# Interface review: a minibinder against a GFA family protein

The target is a GFA family protein from Marivivens.

Target sequence: MIEGQCLCGEVKFRFDGTPEYIAECNCGACRRYATLWAYGDHDTIEIEHGEMVVYFRNDKMLGFYSCAKCGCTTHWDGAEPGYRGRRAVNMRLAEPEDIKDIRIRHFDGRDTWTYLD

Starting binder: GKEAVEAFLEEQFGHDPYELMLDDLSEKGSKLLQERLYDFLEEEGVDLSGVDPKDYSPKSIREMVRIAREWIRSQ

Predicted complex (target, then binder):
């Protein structure tokens, strides 16, 4: 299990187990939020949070969530009511020692739509 | 077959299940992805008769993903 939290502590997450990899995507959104994504779902990822700021992508099916207090981008999730599918947490918010041995894959979401490694 | 298409879609879109990040993809990237997706699905026997193979837009890519997902459910 890997835990993380935003800077002020109002958002906390738990990732069940250890992901096979964490992803650094270079697309316009991910490079600006500076995120390292661990992908899971609502069964493997638990998130406790206060007030969030959300930025919705194209037609509001997916949201990027940031802590309303300190501004850390914590996760993305489906924005539909009742959604329980794929989601991701930002592992930059975990302790470095907890993620140091996890493979980082670099996804080229800008130019090729492929993992570079 | 069905399992191959499922694995391909998970590898390509498992990190963006709504294909919403495609609008940030460059024109070159859209073309490469569209061609990769079209060629793979055609080889696996997915019916793409309603798809323009030269339409490289994110909208066309999303449509092919939708067709592939529906095809999986029918198998």

Every structure described here, and every gain, loss or neutral effect, is a computational estimate and not a measurement.

## Helices 2 and 3 beside Trp113

With serine in place of Leu22 and methionine in place of Leu33, binding is predicted to weaken, so the starting design stays the reference, as the reference does whenever a mutant falls behind. In the reference, Leu22 on helix 2 and Leu33 on helix 3 both rest against the target's Trp113. The mutant's own contacts can't be modelled reliably. Serine is small and polar, so lost greasy surface may be part of the cause.

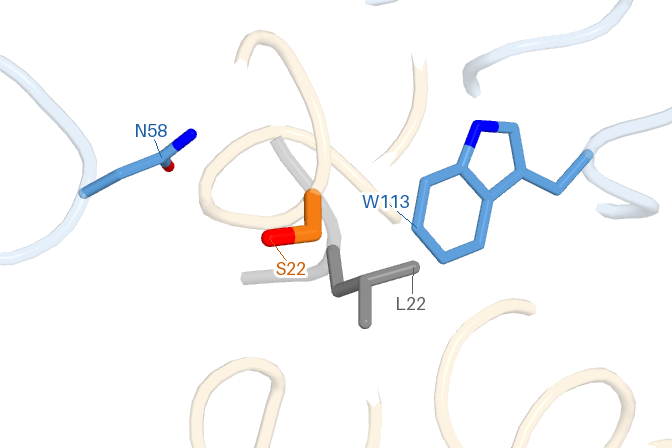
Serine in place of Leu22 (old side chain gray, new one orange), near the target's Asn58 and Trp113 (blue). The close-ups each come from a single predicted structure, whose polar contacts are dashed; the description keeps to bonds found in a majority of the models.

Leucine in place of Glu10, histidine in place of Leu22, glycine in place of Ser26 and glutamate in place of Arg36, when compared with the reference, produce much looser predicted binding. Glu10 forms a salt bridge with the target's Arg86, Ser26 hydrogen-bonds with Arg110 and Asp111, and the Arg36 side chain bonds to the backbone of Thr112 and Trp113. The new contacts are uncertain, but losing several polar partners at once probably hurts.

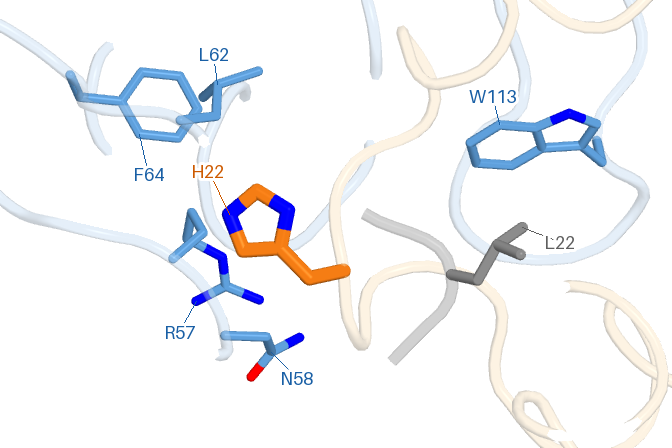
Histidine in place of Leu22, laid onto the earlier design's pose, near the target's Arg57, Asn58, Leu62, Phe64 and Trp113.

The predicted affinity of the mutant with asparagine in place of Gly14 and glutamine in place of Arg36, set against the reference, comes out behind. Gly14, in the loop after helix 1, gives a backbone hydrogen bond to the target's Arg86; Arg36 sits on helix 3 as before. Glutamine is shorter than arginine and uncharged, which may cost it the bond to the target's backbone, but no dependable model shows this.

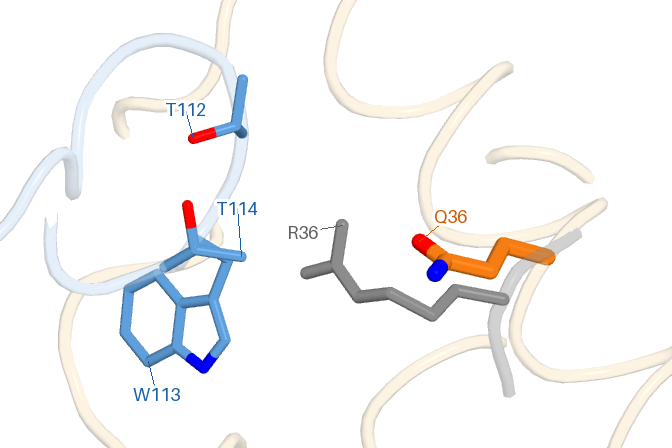
Glutamine in place of Arg36, near the target's Thr112, Trp113 and Thr114.

## Helix 1, its loop and the facing helices

With phenylalanine in place of Gln12, asparagine in place of His15, phenylalanine in place of Met21 and isoleucine in place of Val46, binding is predicted to weaken greatly. Gln12 bonds to the target's Trp113 through its own backbone, His15 lies against Tyr39, Phe107 and Trp113, and Met21 covers Phe64 and Trp113. Val46 has no steady contact. Where the new side chains settle is unclear, and the contacts don't single out a culprit.

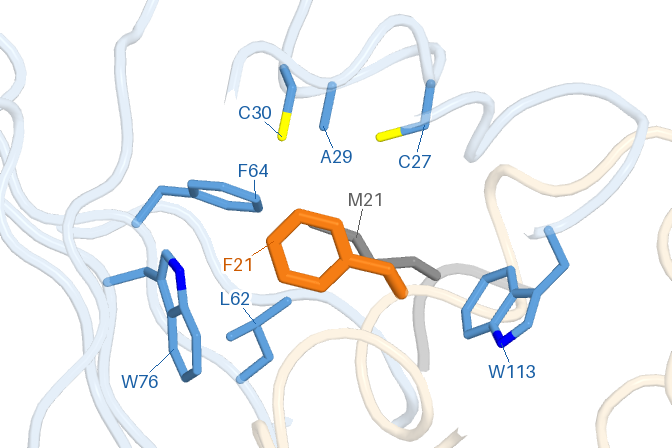
Phenylalanine in place of Met21, near the target's Cys27, Ala29, Cys30, Leu62, Phe64, Trp76 and Trp113.

Asparagine in place of Phe13, phenylalanine in place of Leu20, asparagine in place of Asp23 and glutamine in place of Leu33, when compared with the reference, produce much looser predicted binding. Phe13 and Leu33 both press on the target's Trp113, Leu20 covers Met61 and Leu62, and Asp23 only grazes Asn58. The replacement contacts can't be trusted, but two polar side chains facing a tryptophan are a likely part of the loss.

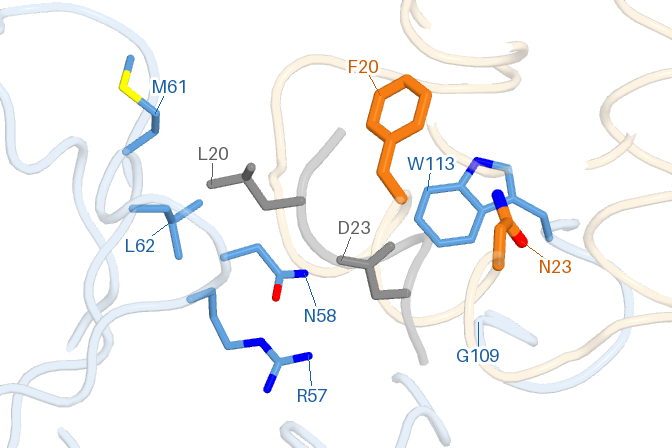
Phenylalanine in place of Leu20 and asparagine in place of Asp23, laid onto the earlier design's pose, near the target's Arg57, Asn58, Met61, Leu62, Gly109 and Trp113.

The predicted affinity of the mutant with aspartate in place of Glu10 and tryptophan in place of His15, set against the reference, comes out behind. Glu10 pairs with the target's Arg86, while His15 touches Tyr39, Phe107 and Trp113. Aspartate keeps the negative charge but is shorter, so it may reach Arg86 less well. The model of the mutant is too unsure to confirm that or to judge the tryptophan.

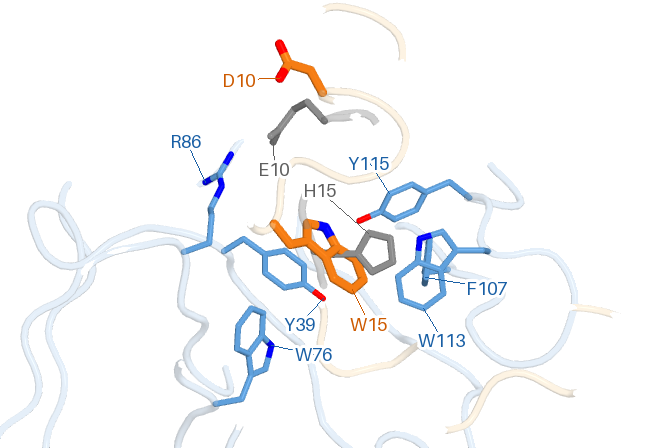
Tryptophan in place of His15 and aspartate in place of Glu10, near the target's Tyr39, Trp76, Arg86, Phe107, Trp113 and Tyr115.

With asparagine in place of Gln12 and aspartate in place of Gly29, binding is predicted to weaken greatly. Gly29, at helix 3, shares a backbone-to-backbone hydrogen bond with the target's Asp111; Gln12 bonds to Trp113 through its backbone. Aspartate adds a side chain where there was none, and its negative charge near Asp111 probably repels. The mutant's contacts remain unresolved.

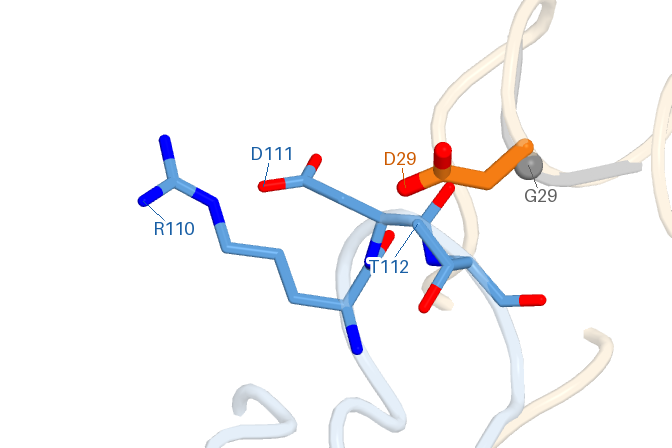
Aspartate in place of Gly29, laid onto the earlier design's pose, near the target's Arg110, Asp111 and Thr112.

Tyrosine in place of Leu22 and glutamine in place of Ser26, when compared with the reference, produce much looser predicted binding. Leu22 lies on the target's Trp113, and Ser26, in the loop before helix 3, bonds to Arg110 and Asp111. Both replacements are larger, which may be hard to fit in close quarters, though no reliable model of them is available.

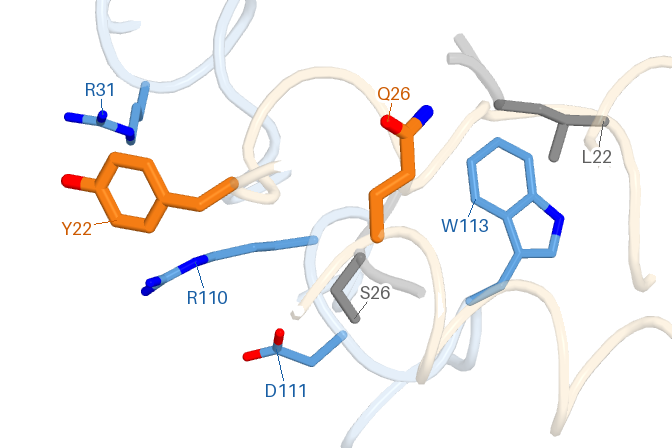
Glutamine in place of Ser26 and tyrosine in place of Leu22, laid onto the earlier design's pose, near the target's Arg31, Arg110, Asp111 and Trp113.

The predicted affinity of the mutant with leucine in place of Phe13 and threonine in place of Leu32, set against the reference, comes out behind. Phe13 sits against the target's Trp113; Leu32 merely skims Asp111 and Thr112. Leucine is still greasy but has no aromatic ring, a plausible cost beside a tryptophan. The mutant's contacts aren't clear enough to test the idea.

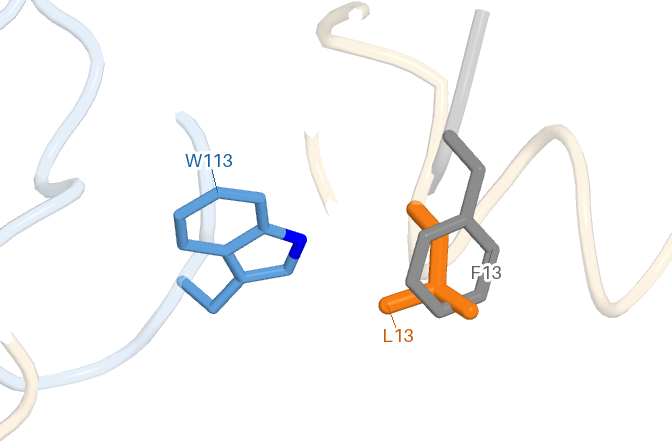
Leucine in place of Phe13, near the target's Trp113.

## The loop into helix 2

With valine in place of Pro17 and proline in place of Tyr18, binding is predicted to improve, and both swaps carry forward into a new reference. Pro17 had touched the target's Trp76 and Arg86, and Tyr18 had covered Met61, Leu62 and Tyr83. Now Val17 nestles among Tyr39, Phe107, Trp113 and Tyr115, while Pro18 takes over Trp76. The backbone bonds from Gly14 to Arg86 and from Gly29 to Asp111 disappear. Greasy valine among aromatic rings may outweigh them.

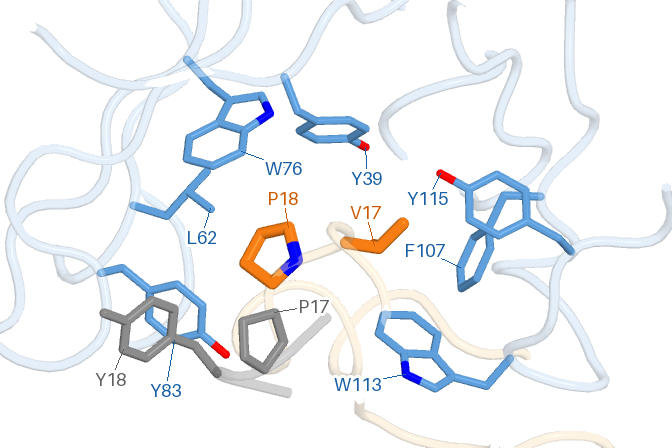
Proline in place of Tyr18 and valine in place of Pro17, with the old binder laid onto the new pose, near the target's Tyr39, Leu62, Trp76, Tyr83, Phe107, Trp113 and Tyr115.

Tyrosine in place of Phe13 and phenylalanine in place of Leu25, when compared with the reference, produce much looser predicted binding. Phe13 still faces the target's Trp113, and Leu25, in the loop after helix 2, touches Arg110, Asp111 and Trp113. Tyrosine keeps the ring but adds a polar hydroxyl, which may sit poorly there. The new contacts can't be placed with confidence.

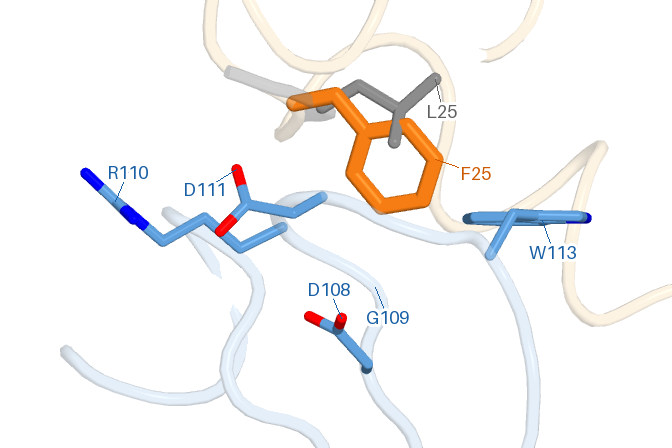
Phenylalanine in place of Leu25, laid onto the earlier design's pose, near the target's Asp108, Gly109, Arg110, Asp111 and Trp113.

The predicted affinity of the mutant with methionine in place of Leu25 and glutamate in place of Arg62, set against the reference, comes out ahead, and both swaps are kept. Met25 touches the same three target residues as Leu25 did, and Glu62, on helix 4, still hydrogen-bonds to the target's Asn58. The binder's Lys59 gains a salt bridge with the target's Asp59, which may help; otherwise the contacts say little about the gain.

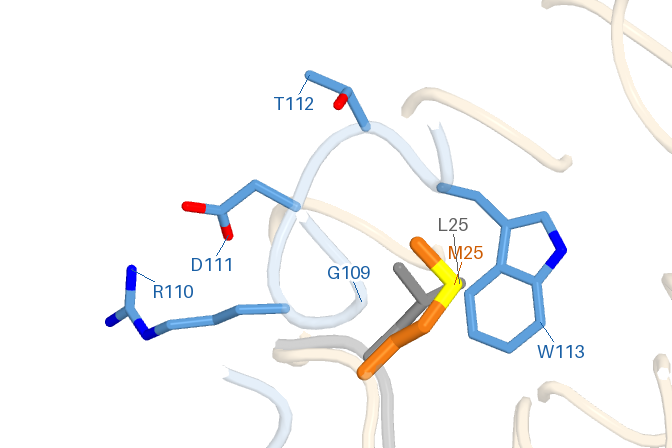
Methionine in place of Leu25, near the target's Gly109, Arg110, Asp111, Thr112 and Trp113.

With proline in place of His15, isoleucine in place of Leu20, histidine in place of Met21 and arginine in place of Glu62, binding is predicted to improve greatly, and all four swaps enter the reference. Pro15 trades the aromatic cluster for the target's Arg86. Ile20 moves from Asn58, Met61, Leu62 and Tyr83 to Arg57, Leu62, Gly63, Phe64 and Trp76. His21 leaves Leu62, Phe64 and Trp76 to touch Cys25, Cys27 and Trp113 and hydrogen-bond to Tyr39. Arg62 keeps its bond to Asn58, and the binder's Asp16 gains a salt bridge with Arg86. Isoleucine's greasy fit is one likely contributor, but the swaps aren't separated.

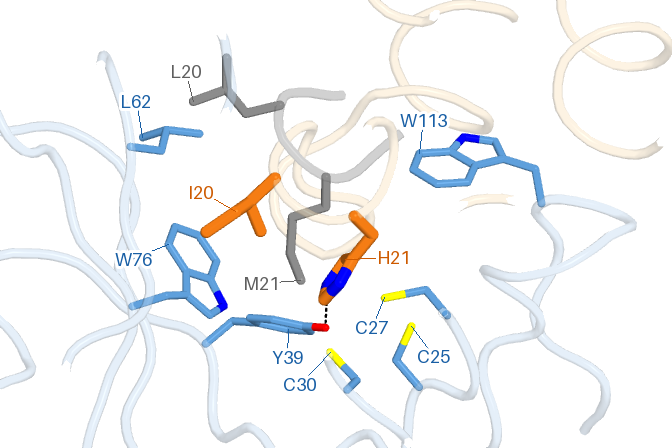
Histidine in place of Met21 and isoleucine in place of Leu20, near the target's Cys25, Cys27, Cys30, Tyr39, Leu62, Trp76 and Trp113.

## Helix 2 and its neighbours

Asparagine in place of Gln12, asparagine in place of Ile20, tyrosine in place of Gly29 and arginine in place of Lys59, when compared with the reference, produce much looser predicted binding. Ile20 sits among the target's Leu62, Phe64 and Trp76, where a polar asparagine is probably a poor match. Gly29 and Lys59 make only slight contact, and the mutant's pose is unsettled.

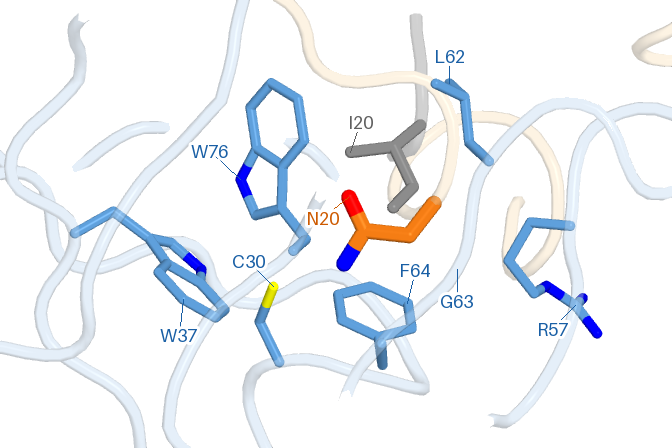
Asparagine in place of Ile20, laid onto the earlier design's pose, near the target's Cys30, Trp37, Arg57, Leu62, Gly63, Phe64 and Trp76.

The predicted affinity of the mutant with proline in place of Asp16 and methionine in place of Ile20, set against the reference, comes out far behind. Asp16 bonds to the target's Tyr21 and Tyr115 and pairs with Arg86. Pro16 still touches Tyr21 and Tyr39 but, being uncharged, can't form that salt bridge, a likely cost. Met20 keeps Leu62, Phe64 and Trp76 but loses Arg57 and Gly63. New contacts from Glu19 to Asn58 and Tyr83 don't compensate.

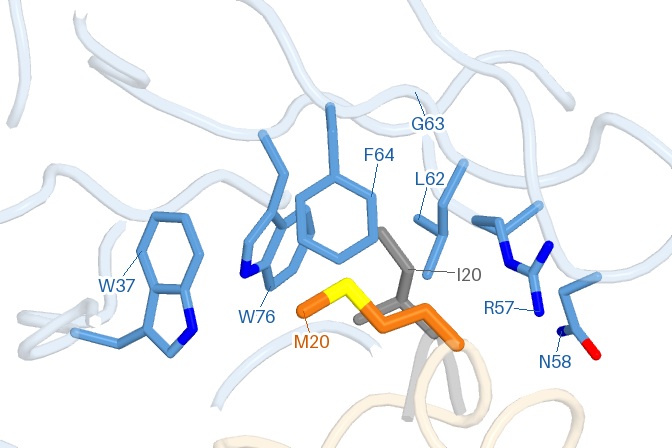
Methionine in place of Ile20, near the target's Trp37, Arg57, Asn58, Leu62, Gly63, Phe64 and Trp76.

With tryptophan in place of Leu22 and tyrosine in place of Ser26, binding is predicted to weaken greatly. Leu22 still lies on the target's Trp113, and Ser26 still bonds to Arg110 and Asp111. Both newcomers are far bulkier, so crowding is a reasonable suspicion, but their contacts can't be pinned down.

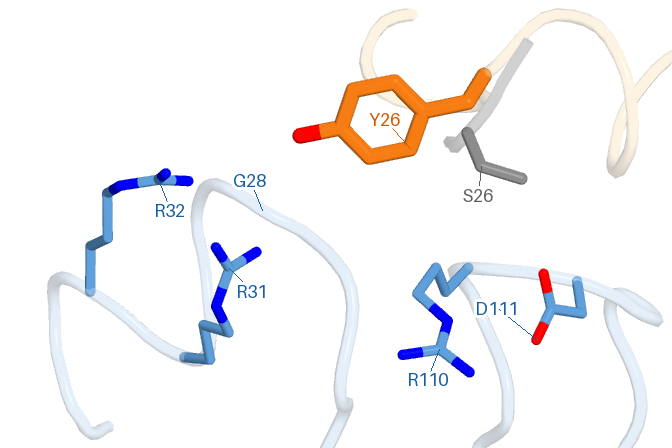
Tyrosine in place of Ser26, near the target's Gly28, Arg31, Arg32, Arg110 and Asp111.

Alanine in place of Pro18 and glutamate in place of Asp24, when compared with the reference, produce much looser predicted binding. Yet Ala18 still touches the target's Tyr39 and Trp76, and Glu24 keeps its salt bridge with Arg57, its backbone bond to Gly28 and its contacts with Cys27 and Ala29. The contacts don't explain this loss.

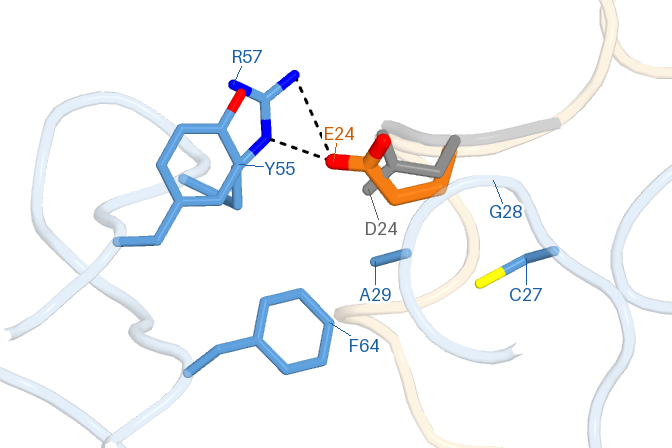
Glutamate in place of Asp24, near the target's Cys27, Gly28, Ala29, Tyr55, Arg57 and Phe64.

The predicted affinity of the mutant with tyrosine in place of Phe13, glutamate in place of Asp23, glutamine in place of Met25 and glutamine in place of Leu33, set against the reference, comes out far behind. Tyr13 now just skims the target's Trp113, and Glu23 loses the salt bridge that Asp23 made with Arg57. Gln25 and Gln33 gain hydrogen bonds to the target's backbone, but these probably don't repay the lost charge pairing and ring contact.

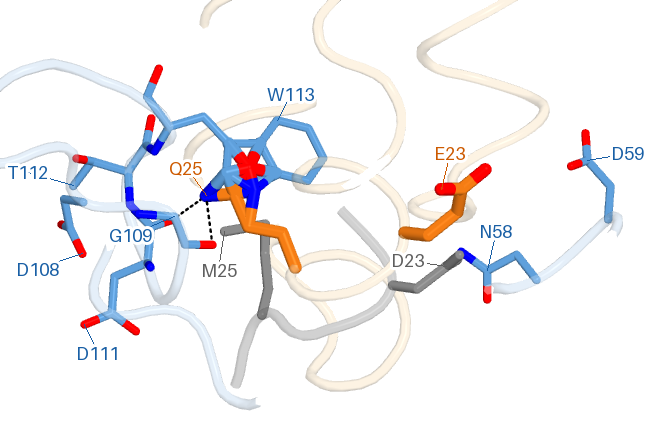
Glutamine in place of Met25 and glutamate in place of Asp23, near the target's Asn58, Asp59, Asp108, Gly109, Asp111, Thr112 and Trp113.

With asparagine in place of Asp16, valine in place of Ile20, serine in place of Arg36 and proline in place of Arg62, binding is predicted to weaken greatly. Asparagine has no charge to pair with the target's Arg86, a likely part of the loss. Valine is smaller than isoleucine, and both arginines had bonded to the target, Arg36 to Thr112 and Arg62 to Asn58. The mutant's contacts are too uncertain to divide the blame.

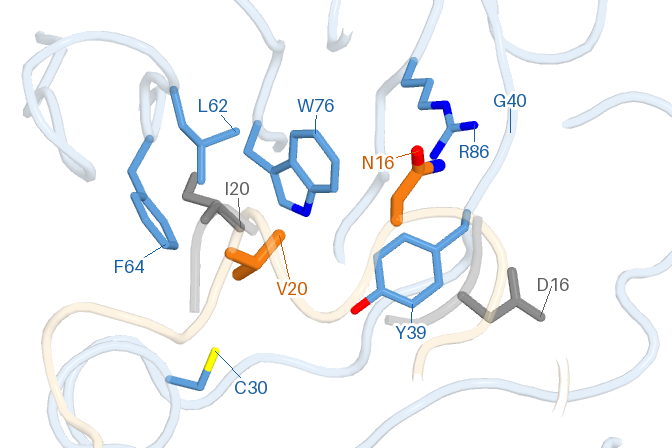
Valine in place of Ile20 and asparagine in place of Asp16, near the target's Cys30, Tyr39, Gly40, Leu62, Phe64, Trp76 and Arg86.

## The overall best design

The best design is the reference carrying Pro15, Val17, Pro18, Ile20, His21 and Met25, with Arg62 back as it began. It is predicted to bind far more tightly than the starting design.

Final binder: GKEAVEAFLEEQFGPDVPEIHLDDMSEKGSKLLQERLYDFLEEEGVDLSGVDPKDYSPKSIREMVRIAREWIRSQ

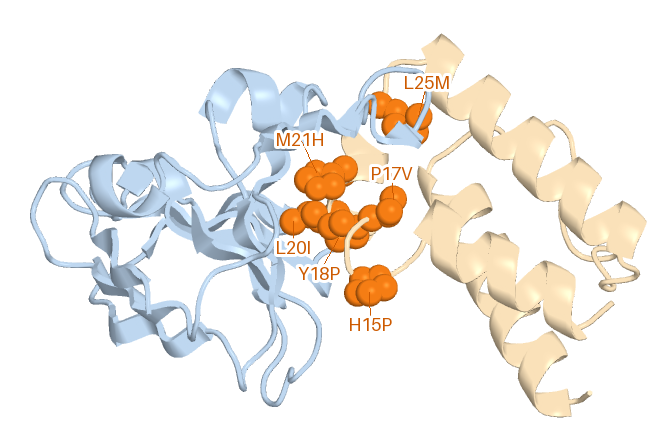
The whole final complex, target pale blue and binder pale orange, with side chains that differ from the start as orange spheres.

## What this target wants from a binder

The predictions favor a greasy surface against the target's Trp113: phenylalanine at 13 and leucine at 22 and 33. Every replacement tried there lost, though always alongside other swaps. Position 25 favors methionine; phenylalanine and glutamine fell behind in mixed mutants.

Isoleucine at 20 suits the patch formed by Leu62, Phe64 and Trp76. Asparagine, methionine and valine all lost in its place, again in company. Val17 and Pro18 arrived together, as did Pro15 and His21 with Ile20, so their separate worth is unknown.

Acidic side chains suit the target's arginines: Asp16 for Arg86, and Asp23 and Asp24 for Arg57. The predictions advise against removing the charge at 16 or lengthening 23 or 24, although the loss at 24 remains unexplained and was shared with Pro18.

Near Arg110 and Asp111, they favor keeping the small Ser26 and Gly29, and Arg36 close by; no substitute tried at these positions came out ahead. Position 62 is less settled, since glutamate and arginine each appeared in a winning mutant. Single swaps at 15, 18, 21 and 24 would teach the most next.